The target was a RAMA domain-containing protein from Bradyrhizobium, or possibly one domain of it. The starting site lay near its N-terminus, along an exposed strand and the adjoining helix.

Target sequence: MSNSITFNVTDPVLAMQVAELIARYEGKSTAPKAEQQPTEGNKPLVGITNGRRVEIPHGEQLWHNYLGTDLHATVENGMIRFEDKIYDSPSKAALVAGLTVNKSCNTPNGYKWWNVKRDGKWIPIEKLAE

Starting binder, 65 residues: QNFAYKALLKLPKKKGGTLTKKEVDDLLDDLWDLIYDFNGGMTDEDMRFYNQVARFIKKNYLKPQ

Predicted structure:
């Protein structure tokens, strides 16, 4: 039975952009090349958030206090280590970390959720965007 | 009554998606960022929309294992 699913969206521009995003992934599988990340050297974590580039050096400590629990991670060779596993996105690492504290944790925006220490203060990593 | 803005996202159901787990995760990250940037944040309703679409993507676009 060939079917489609319909989602209510309050804005037609958002609906169009979501459909375009999905179609881009479906029509253009980029999997083989994008899945093989070099593991050589001590790469910084590099990402795009709000259209701006964020870079966090290898070895930097990330922190979030979630519901009174301090959660720590480390930037390792362009990725994020939380406990004994490595994650390739801040949001994925944040979800895994949050689930250790709250089983109802939804996927957070990792660029707002994780903090890095600058000038003696912890600030969200999105604030490093240039 | 809520047909005033016919803002509907219609996606076909699929058997056997073509995306790897990594590609699905990347798509979901981009989806979160798109919704967040569009709305200037995430209300409970925005998160509900994200979760509904994300569940559909995982079910219909991920390669069978």
């Amino acid at each position: 039975m060939s079917n489609s699913i319909t989602f209510n969206v309050t804005d037609p521009v958002l609906a169009m952009q979501v459909a375009e995003l999905i179609a881009r992934y479906e029509g253009k599988s980029t999997a083989p090349k994008a899945e093989q990340q070099p593991t050589e050297g001590n790469k910084p974590l590099v990402g795009i958030t709000n259209g701006r580039r964020v870079e966090i050096p290898h070895g930097e400590q990330l922190w979030h206090n979630y519901l009174g629990t301090d959660l720590h991670a480390t930037v390792e060779n362009g990725m994020i280590r939380f406990e004994d596993k490595i994650y390739d996105s801040p949001s994925k690492a944040a979800l895994v970390a949050g689930l250790t504290v709250n089983k109802s944790c939804n996927t957070p925006n990792g660029y707002k959720w994780w903090n890095v220490k600058r000038d003696g203060k912890w600030i969200p990593i999105e604030k490093l965007a240039e | 009554q809520n047909f005033a803005y016919k803002a509907l996202l219609k996606l076909p159901k699929k058997k056997g998606g073509t995306l790897t787990k990594k590609e699905v995760d990347d798509l979901l990250d981009d989806l979160w960022d798109l919704i967040y940037d569009f709305n200037g944040g995430m209300t409970d309703e925005d998160m509900r929309f994200y979760n509904q679409v994300a569940r559909f993507i995982k079910k219909n676009y991920l390669k069978p294992q």

The binder paired its own strand with the target's and laid two helices against the nearby hydrophobic surface. All structures and effects on binding here were computed, not measured. Each design added mutations to the best one so far, the incumbent.

The first design was Y5L/A7V. Binder Tyr5 grazed target Thr10, while Ala7 made a backbone hydrogen bond with target Val9 and leaned on Pro12. Predicted binding came out about equal to the incumbent's, so the starting binder stayed. Val7 kept the backbone bond and added packing on target Val9 and Asp11, to no evident benefit.

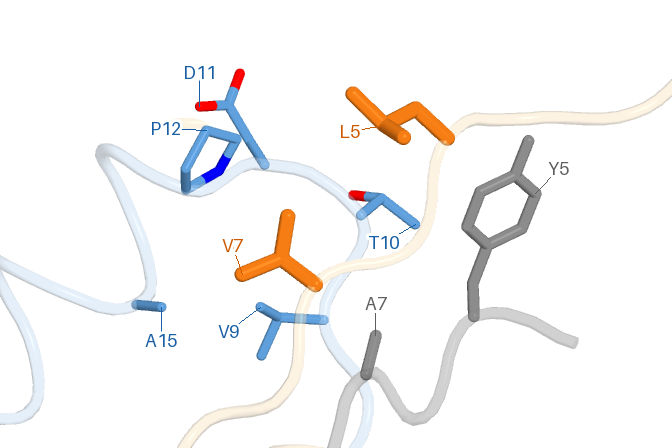
A7V and Y5L near target Val9, Thr10, Asp11 and Pro12, with old side chains gray, new ones orange and target residues blue. Each close-up shows one of several predicted models, with close polar atoms joined by dashes; only those that persist from model to model count as bonds in the text.

Y5L/D29N/W32F/D33V changed Tyr5 again, along with Trp32, which rested on target Asn109, and two aspartates without steady contacts. With these mutations, the binder was expected to bind better, and it became the incumbent. Val33 packed on target Lys92, while Asn29 and Phe32 found no steady partner. Elsewhere, binder Thr18 and Leu19 reached target Lys28. No single mutation could be credited.

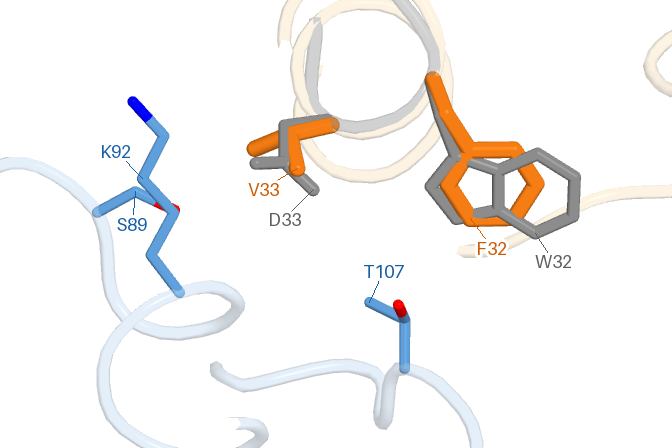
D33V and W32F near target Ser89, Lys92 and Thr107.

D30Q/L34I altered the binder's first helix. Asp30 packed on target Leu21, hydrogen-bonded to Tyr25 and formed a salt bridge with Lys92; Leu34 lay against target Gln17, Val18 and Leu21. This binder was predicted to underperform the incumbent, and its placement was uncertain. Glutamine lacks the charge for a salt bridge, and isoleucine branches close to the backbone, so either could have spoiled the fit.

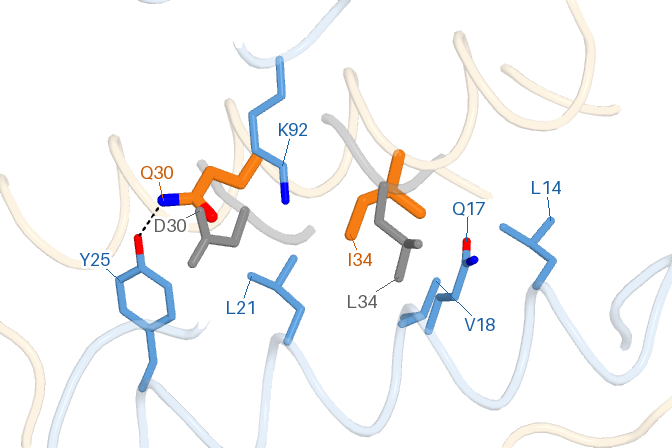
D30Q and L34I near target Gln17, Val18, Leu21, Tyr25 and Lys92.

Next came L9V/K13Y/G40E/Q52W. Leu9 paired with target Phe7 and packed on it, Val18 and Ala19. Lys13 touched target Asn3 and Ser4, Gly40 bonded to target Asn109, and Gln52 met target Phe7. Compared with the incumbent, the set was predicted to reduce affinity. The pose shifted, and Glu40 lost the Asn109 bond. Val9 kept its backbone pairing but no longer packed on target Phe7 or Ala19, perhaps because it was too short.

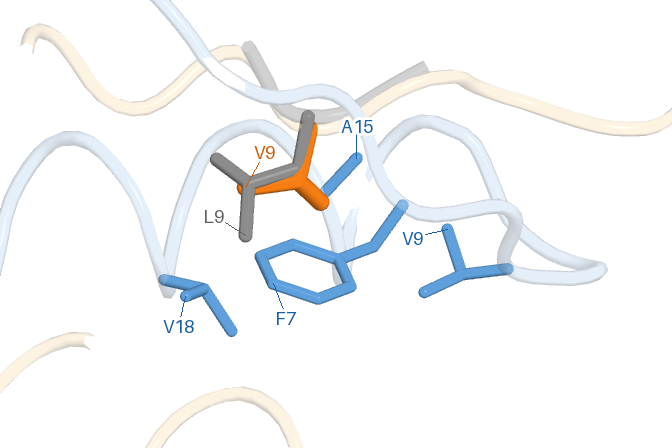
L9V near target Phe7, Val9, Ala15 and Val18.

A7V/L8P combined the earlier Ala7 mutation with one at Leu8, which lay on target Thr6 and Asn8. In this variant, modelled recognition was about equal to the incumbent's, and neither mutation was kept. Pro8 only brushed the target, but the flanking backbone bonds survived. That suggested the pairing mattered more than this side chain.

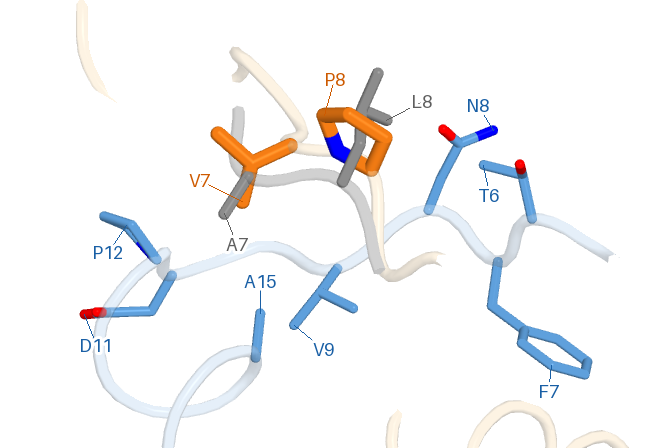
A7V and L8P beside target Thr6, Phe7, Asn8, Val9 and Pro12.

In L11A/L19Y/E23K/G41A, the outgoing Leu11 had paired with target Ile5 and packed on Phe7 and Ile22. Leu19 had touched target Tyr25 and Lys28, Glu23 had formed a salt bridge with that lysine, and Gly41 had skimmed target Asn109. Computed binding came out weaker than the incumbent's. Tyr19 and Lys23 made new hydrogen bonds, but the binder moved: Ala11 paired with target Asn3, and Ala7 lost its bond to target Val9. Removing the leucine's bulk may have let the strand slip.

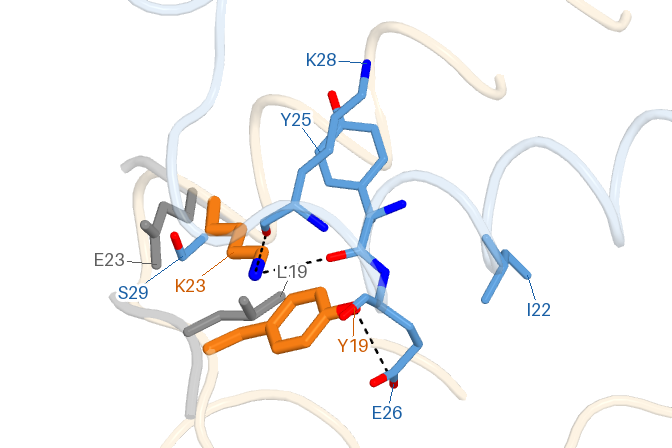
L19Y and E23K near target Tyr25, Glu26 and Lys28.

D30E/L31I lengthened Asp30, the partner of target Tyr25 and Lys92, and reshaped Leu31, which packed on target Val18 and Leu21. With both made, the binder was expected to bind worse. In a shifted pose, Glu30 bridged to target Arg24 instead of Lys92, and Ile31 traded target Val18 for Ile22. Keeping the charge and hydrophobicity was apparently not enough when the shapes changed.

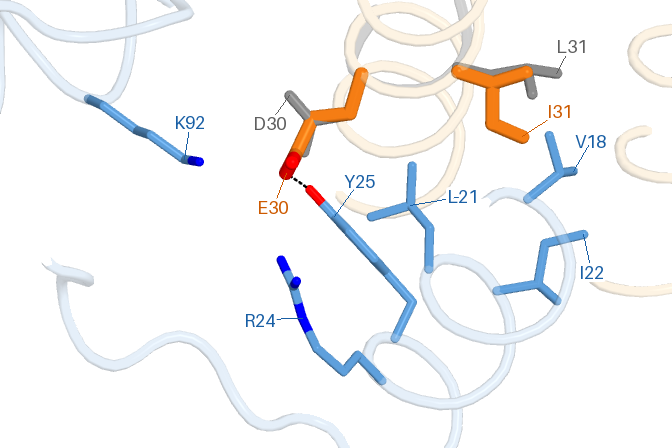
D30E and L31I near target Val18, Leu21, Ile22, Arg24, Tyr25 and Lys92.

L8F/L9I/K14Q/L27R replaced two strand leucines that contacted target Thr6 through Asn8. It also replaced Lys14, salt-bridged to target Glu26, and Leu27, seated against target Leu21, Ile22 and Tyr25. This binder was predicted to fall far short of the incumbent and had no reliable pose. Putting a charged arginine against a hydrophobic patch was a plausible cause, though the other mutations could have contributed.

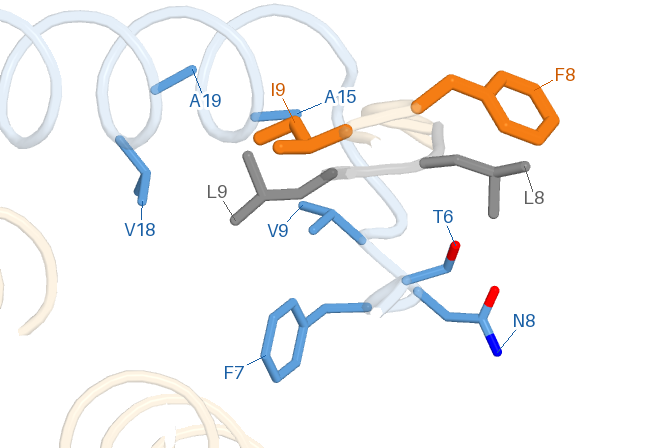
L9I and L8F near target Thr6, Phe7, Asn8, Val18 and Ala19.

K6R/L27V changed the same helix leucine together with Lys6, which only grazed target Val9. The pair was predicted to reduce affinity sharply relative to the incumbent, again without a trustworthy placement. Since Lys6 did so little, suspicion fell on position 27, which seemed to need leucine's reach as well as its hydrophobicity.

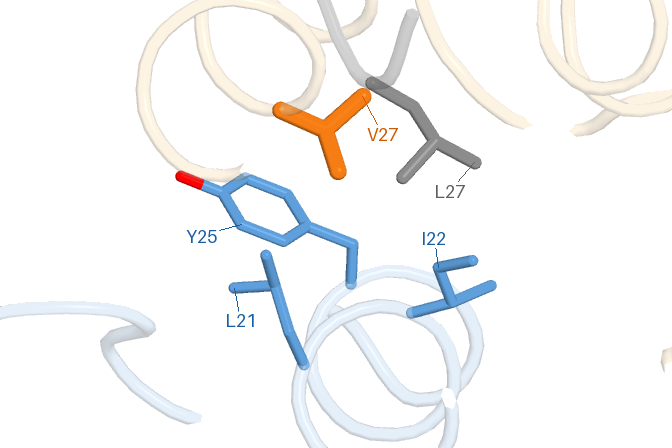
L27V beside target Leu21, Ile22 and Tyr25.

T18S/F56Y involved Thr18, whose backbone bonded to target Lys28, and Phe56, which covered target Ile5 and Phe7. Predicted recognition in this variant was about equal to that of the incumbent, which stayed. Both replacements kept those contacts, presumably because serine offered the same backbone and tyrosine the same ring.

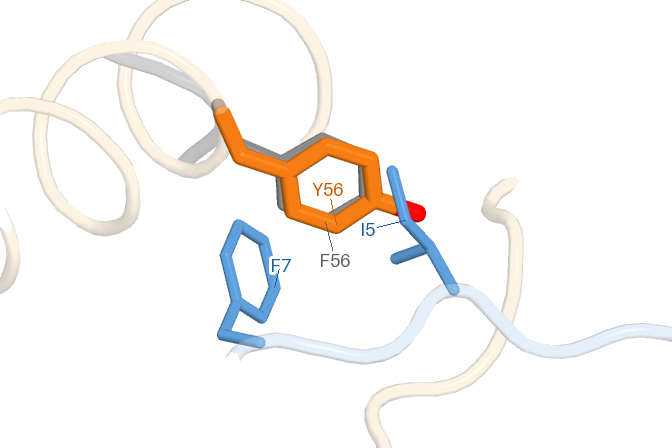
F56Y against target Ile5 and Phe7.

L9T/D30L made Leu9 polar where it faced target Phe7, Val18 and Ala19, and made Asp30 nonpolar beside target Tyr25 and Lys92. Modelled binding came out far weaker than the incumbent's, and the binder could not be placed with confidence. Each mutation probably mismatched its surroundings, one putting a hydroxyl among hydrophobic groups and the other removing a polar partner.

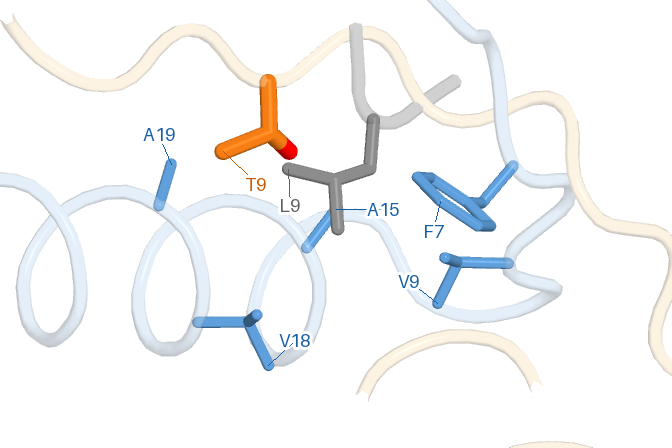
L9T near target Phe7, Val9, Ala15, Val18 and Ala19.

L19F/D30N enlarged Leu19, which lay on target Tyr25 and Lys28, and removed the charge with which Asp30 met target Lys92. The resulting binder was expected to bind worse. Asn30 still hydrogen-bonded to target Tyr25 and Lys92, but without a salt bridge. Phe19 exchanged target Lys28 for Glu26, and binder Thr18 lost Lys28 too. Either change could have explained the decline.

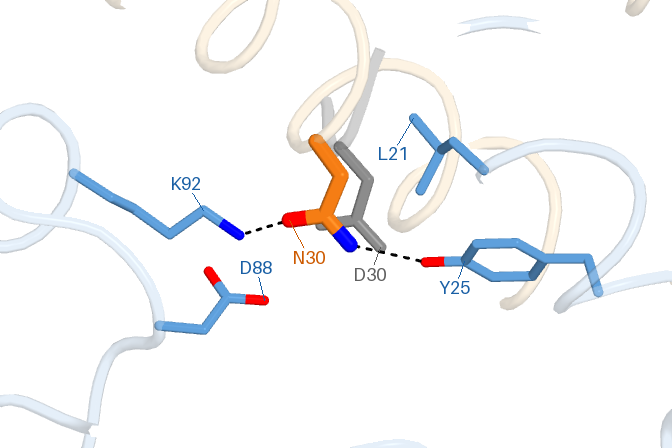
D30N near target Leu21, Tyr25, Asp88 and Lys92.

D37E/G40P changed Asp37, which hydrogen-bonded to target Ser89 and Ser91 and packed on Tyr111, and Gly40, the partner of target Asn109. This binder was predicted to underperform the incumbent. Neither new residue held a steady contact, and binder Tyr36 let go of target Thr107. A short acid and a flexible turn may have suited this pose better.

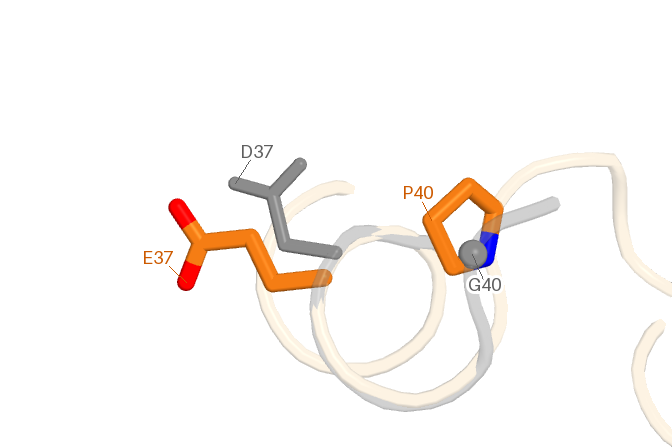
D37E and G40P, with no target residue close enough to be drawn.

L8N/L11I/E23Y/Y61H touched Leu8, on target Thr6 and Asn8; Leu11, on target Phe7 and Ile22; Glu23, bridged to target Lys28; and Tyr61, on target Ile22 and Glu26. Against the incumbent, it was predicted to lower affinity. Ile11 preserved the leucine's contacts, but Asn8 kept only target Thr6, Tyr23 gave up the salt bridge, and His61 left target Ile22 while hydrogen-bonding to Glu26. Several small losses may have added up.

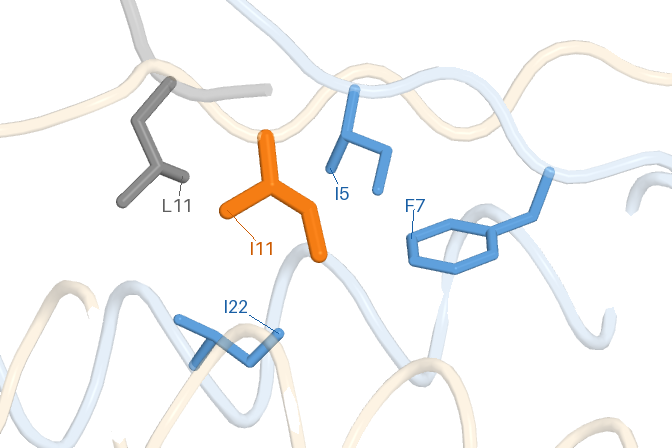
L11I beside target Ile5, Phe7 and Ile22.

V53D/F56Q altered the binder's second helix, where Val53 packed on target Phe7 and Phe56 on both Ile5 and Phe7. Computed recognition was far poorer than the incumbent's, with no dependable pose. Unlike the earlier tyrosine at 56, these polar side chains offered little hydrophobic cover for the target's strand, which likely explained the difference.

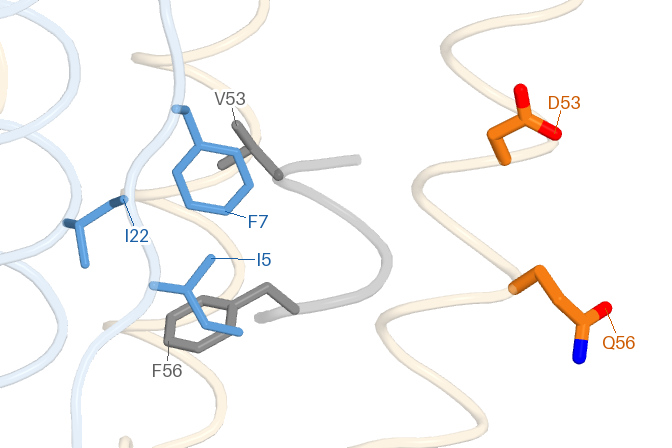
V53D and F56Q near target Ile5, Phe7 and Ile22.

L5Y/K13A/F32W/V33D restored three starting residues and trimmed Lys13, which lay along target Asn3 and Ser4. Leu5 and Phe32 had little or no target contact, while Val33 packed on target Lys92. Predicted binding came out weaker than the incumbent's. Ala13 kept its backbone bond but lost its packing, and Asp33 had no steady partner. The trimming, the reversions or both could have been responsible.

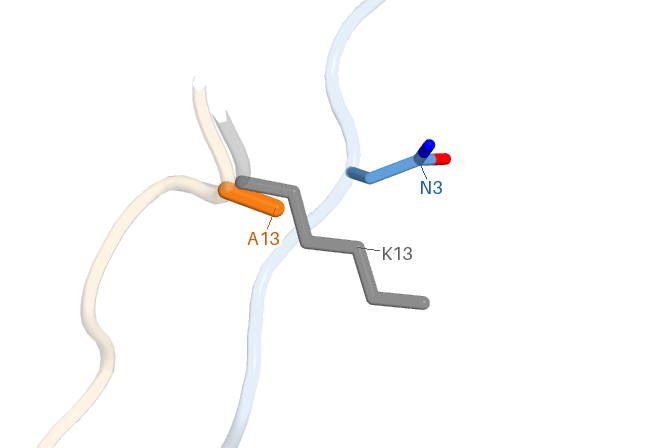
K13A beside target Asn3.

V33D/K58E again replaced the valine resting on target Lys92, this time alongside Lys58, which had no steady contact. With these two mutations, the binder was expected to bind far better, and it became the incumbent. Asp33 now formed a salt bridge with target Lys92, despite the like charge of nearby Asp88. Glu58 only brushed target Asp84 and Lys85, while binder Asp25 gained packing on target Ile86. The added negative charge may have helped draw in this lysine-bearing surface. Yet Asp33 had been idle in other designs, so its bridge depended on context, and neither mutation could take sole credit.

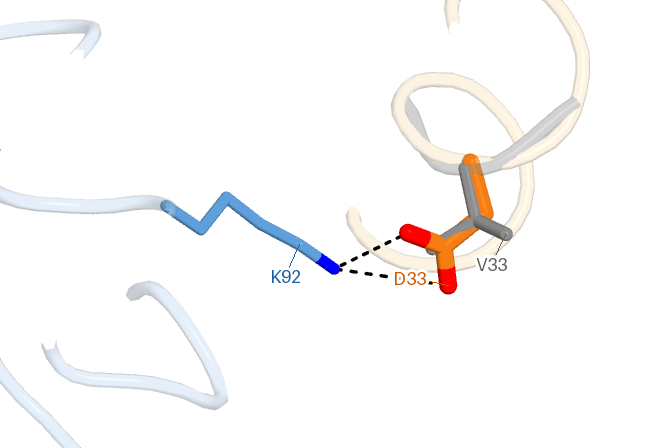
V33D beside target Lys92.

That design was the overall best, predicted to bind far better than the start and with a confidently modelled interface. It carried Y5L/D29N/W32F/K58E, with position 33 back at its original aspartate.

Final binder: QNFALKALLKLPKKKGGTLTKKEVDDLLNDLFDLIYDFNGGMTDEDMRFYNQVARFIEKNYLKPQ

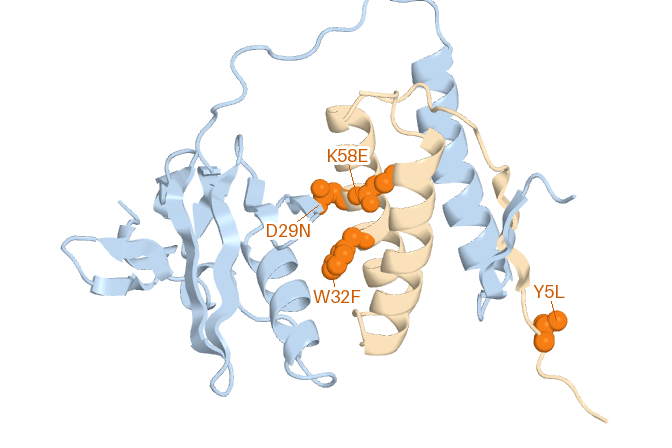
The final complex, with the target pale blue, the binder pale orange and side chains that differ from the start as orange spheres.

For this target, the predictions favored a paired strand backed by well-fitted hydrophobic side chains. Binder positions 7, 9, 11 and 13 made backbone bonds to target Val9, Phe7, Ile5 and Asn3. Leucines at 9, 11, 27, 31 and 34 covered target Phe7 and the helix face of Val18, Leu21, Ile22 and Tyr25. Val53 and an aromatic ring at 56 completed the cover over the target's strand. Position 30 appeared to want aspartate, hydrogen-bonded to target Tyr25, since every design replacing it fared worse, though always with another mutation present.

The best model also engaged a second surface. Binder Asn29 and Asp33 made polar contacts with target Lys92, while Phe32, Tyr36, Met42 and Met47 supplied hydrophobic packing around target Leu95, Val96 and Leu99. Positions 7, 8 and 18 tolerated the particular changes seen in the tied designs. The predictions argued against shrinking the central leucines, casually swapping them for branched isoleucine or valine, or placing charged or polar groups at 9, 27 or 53.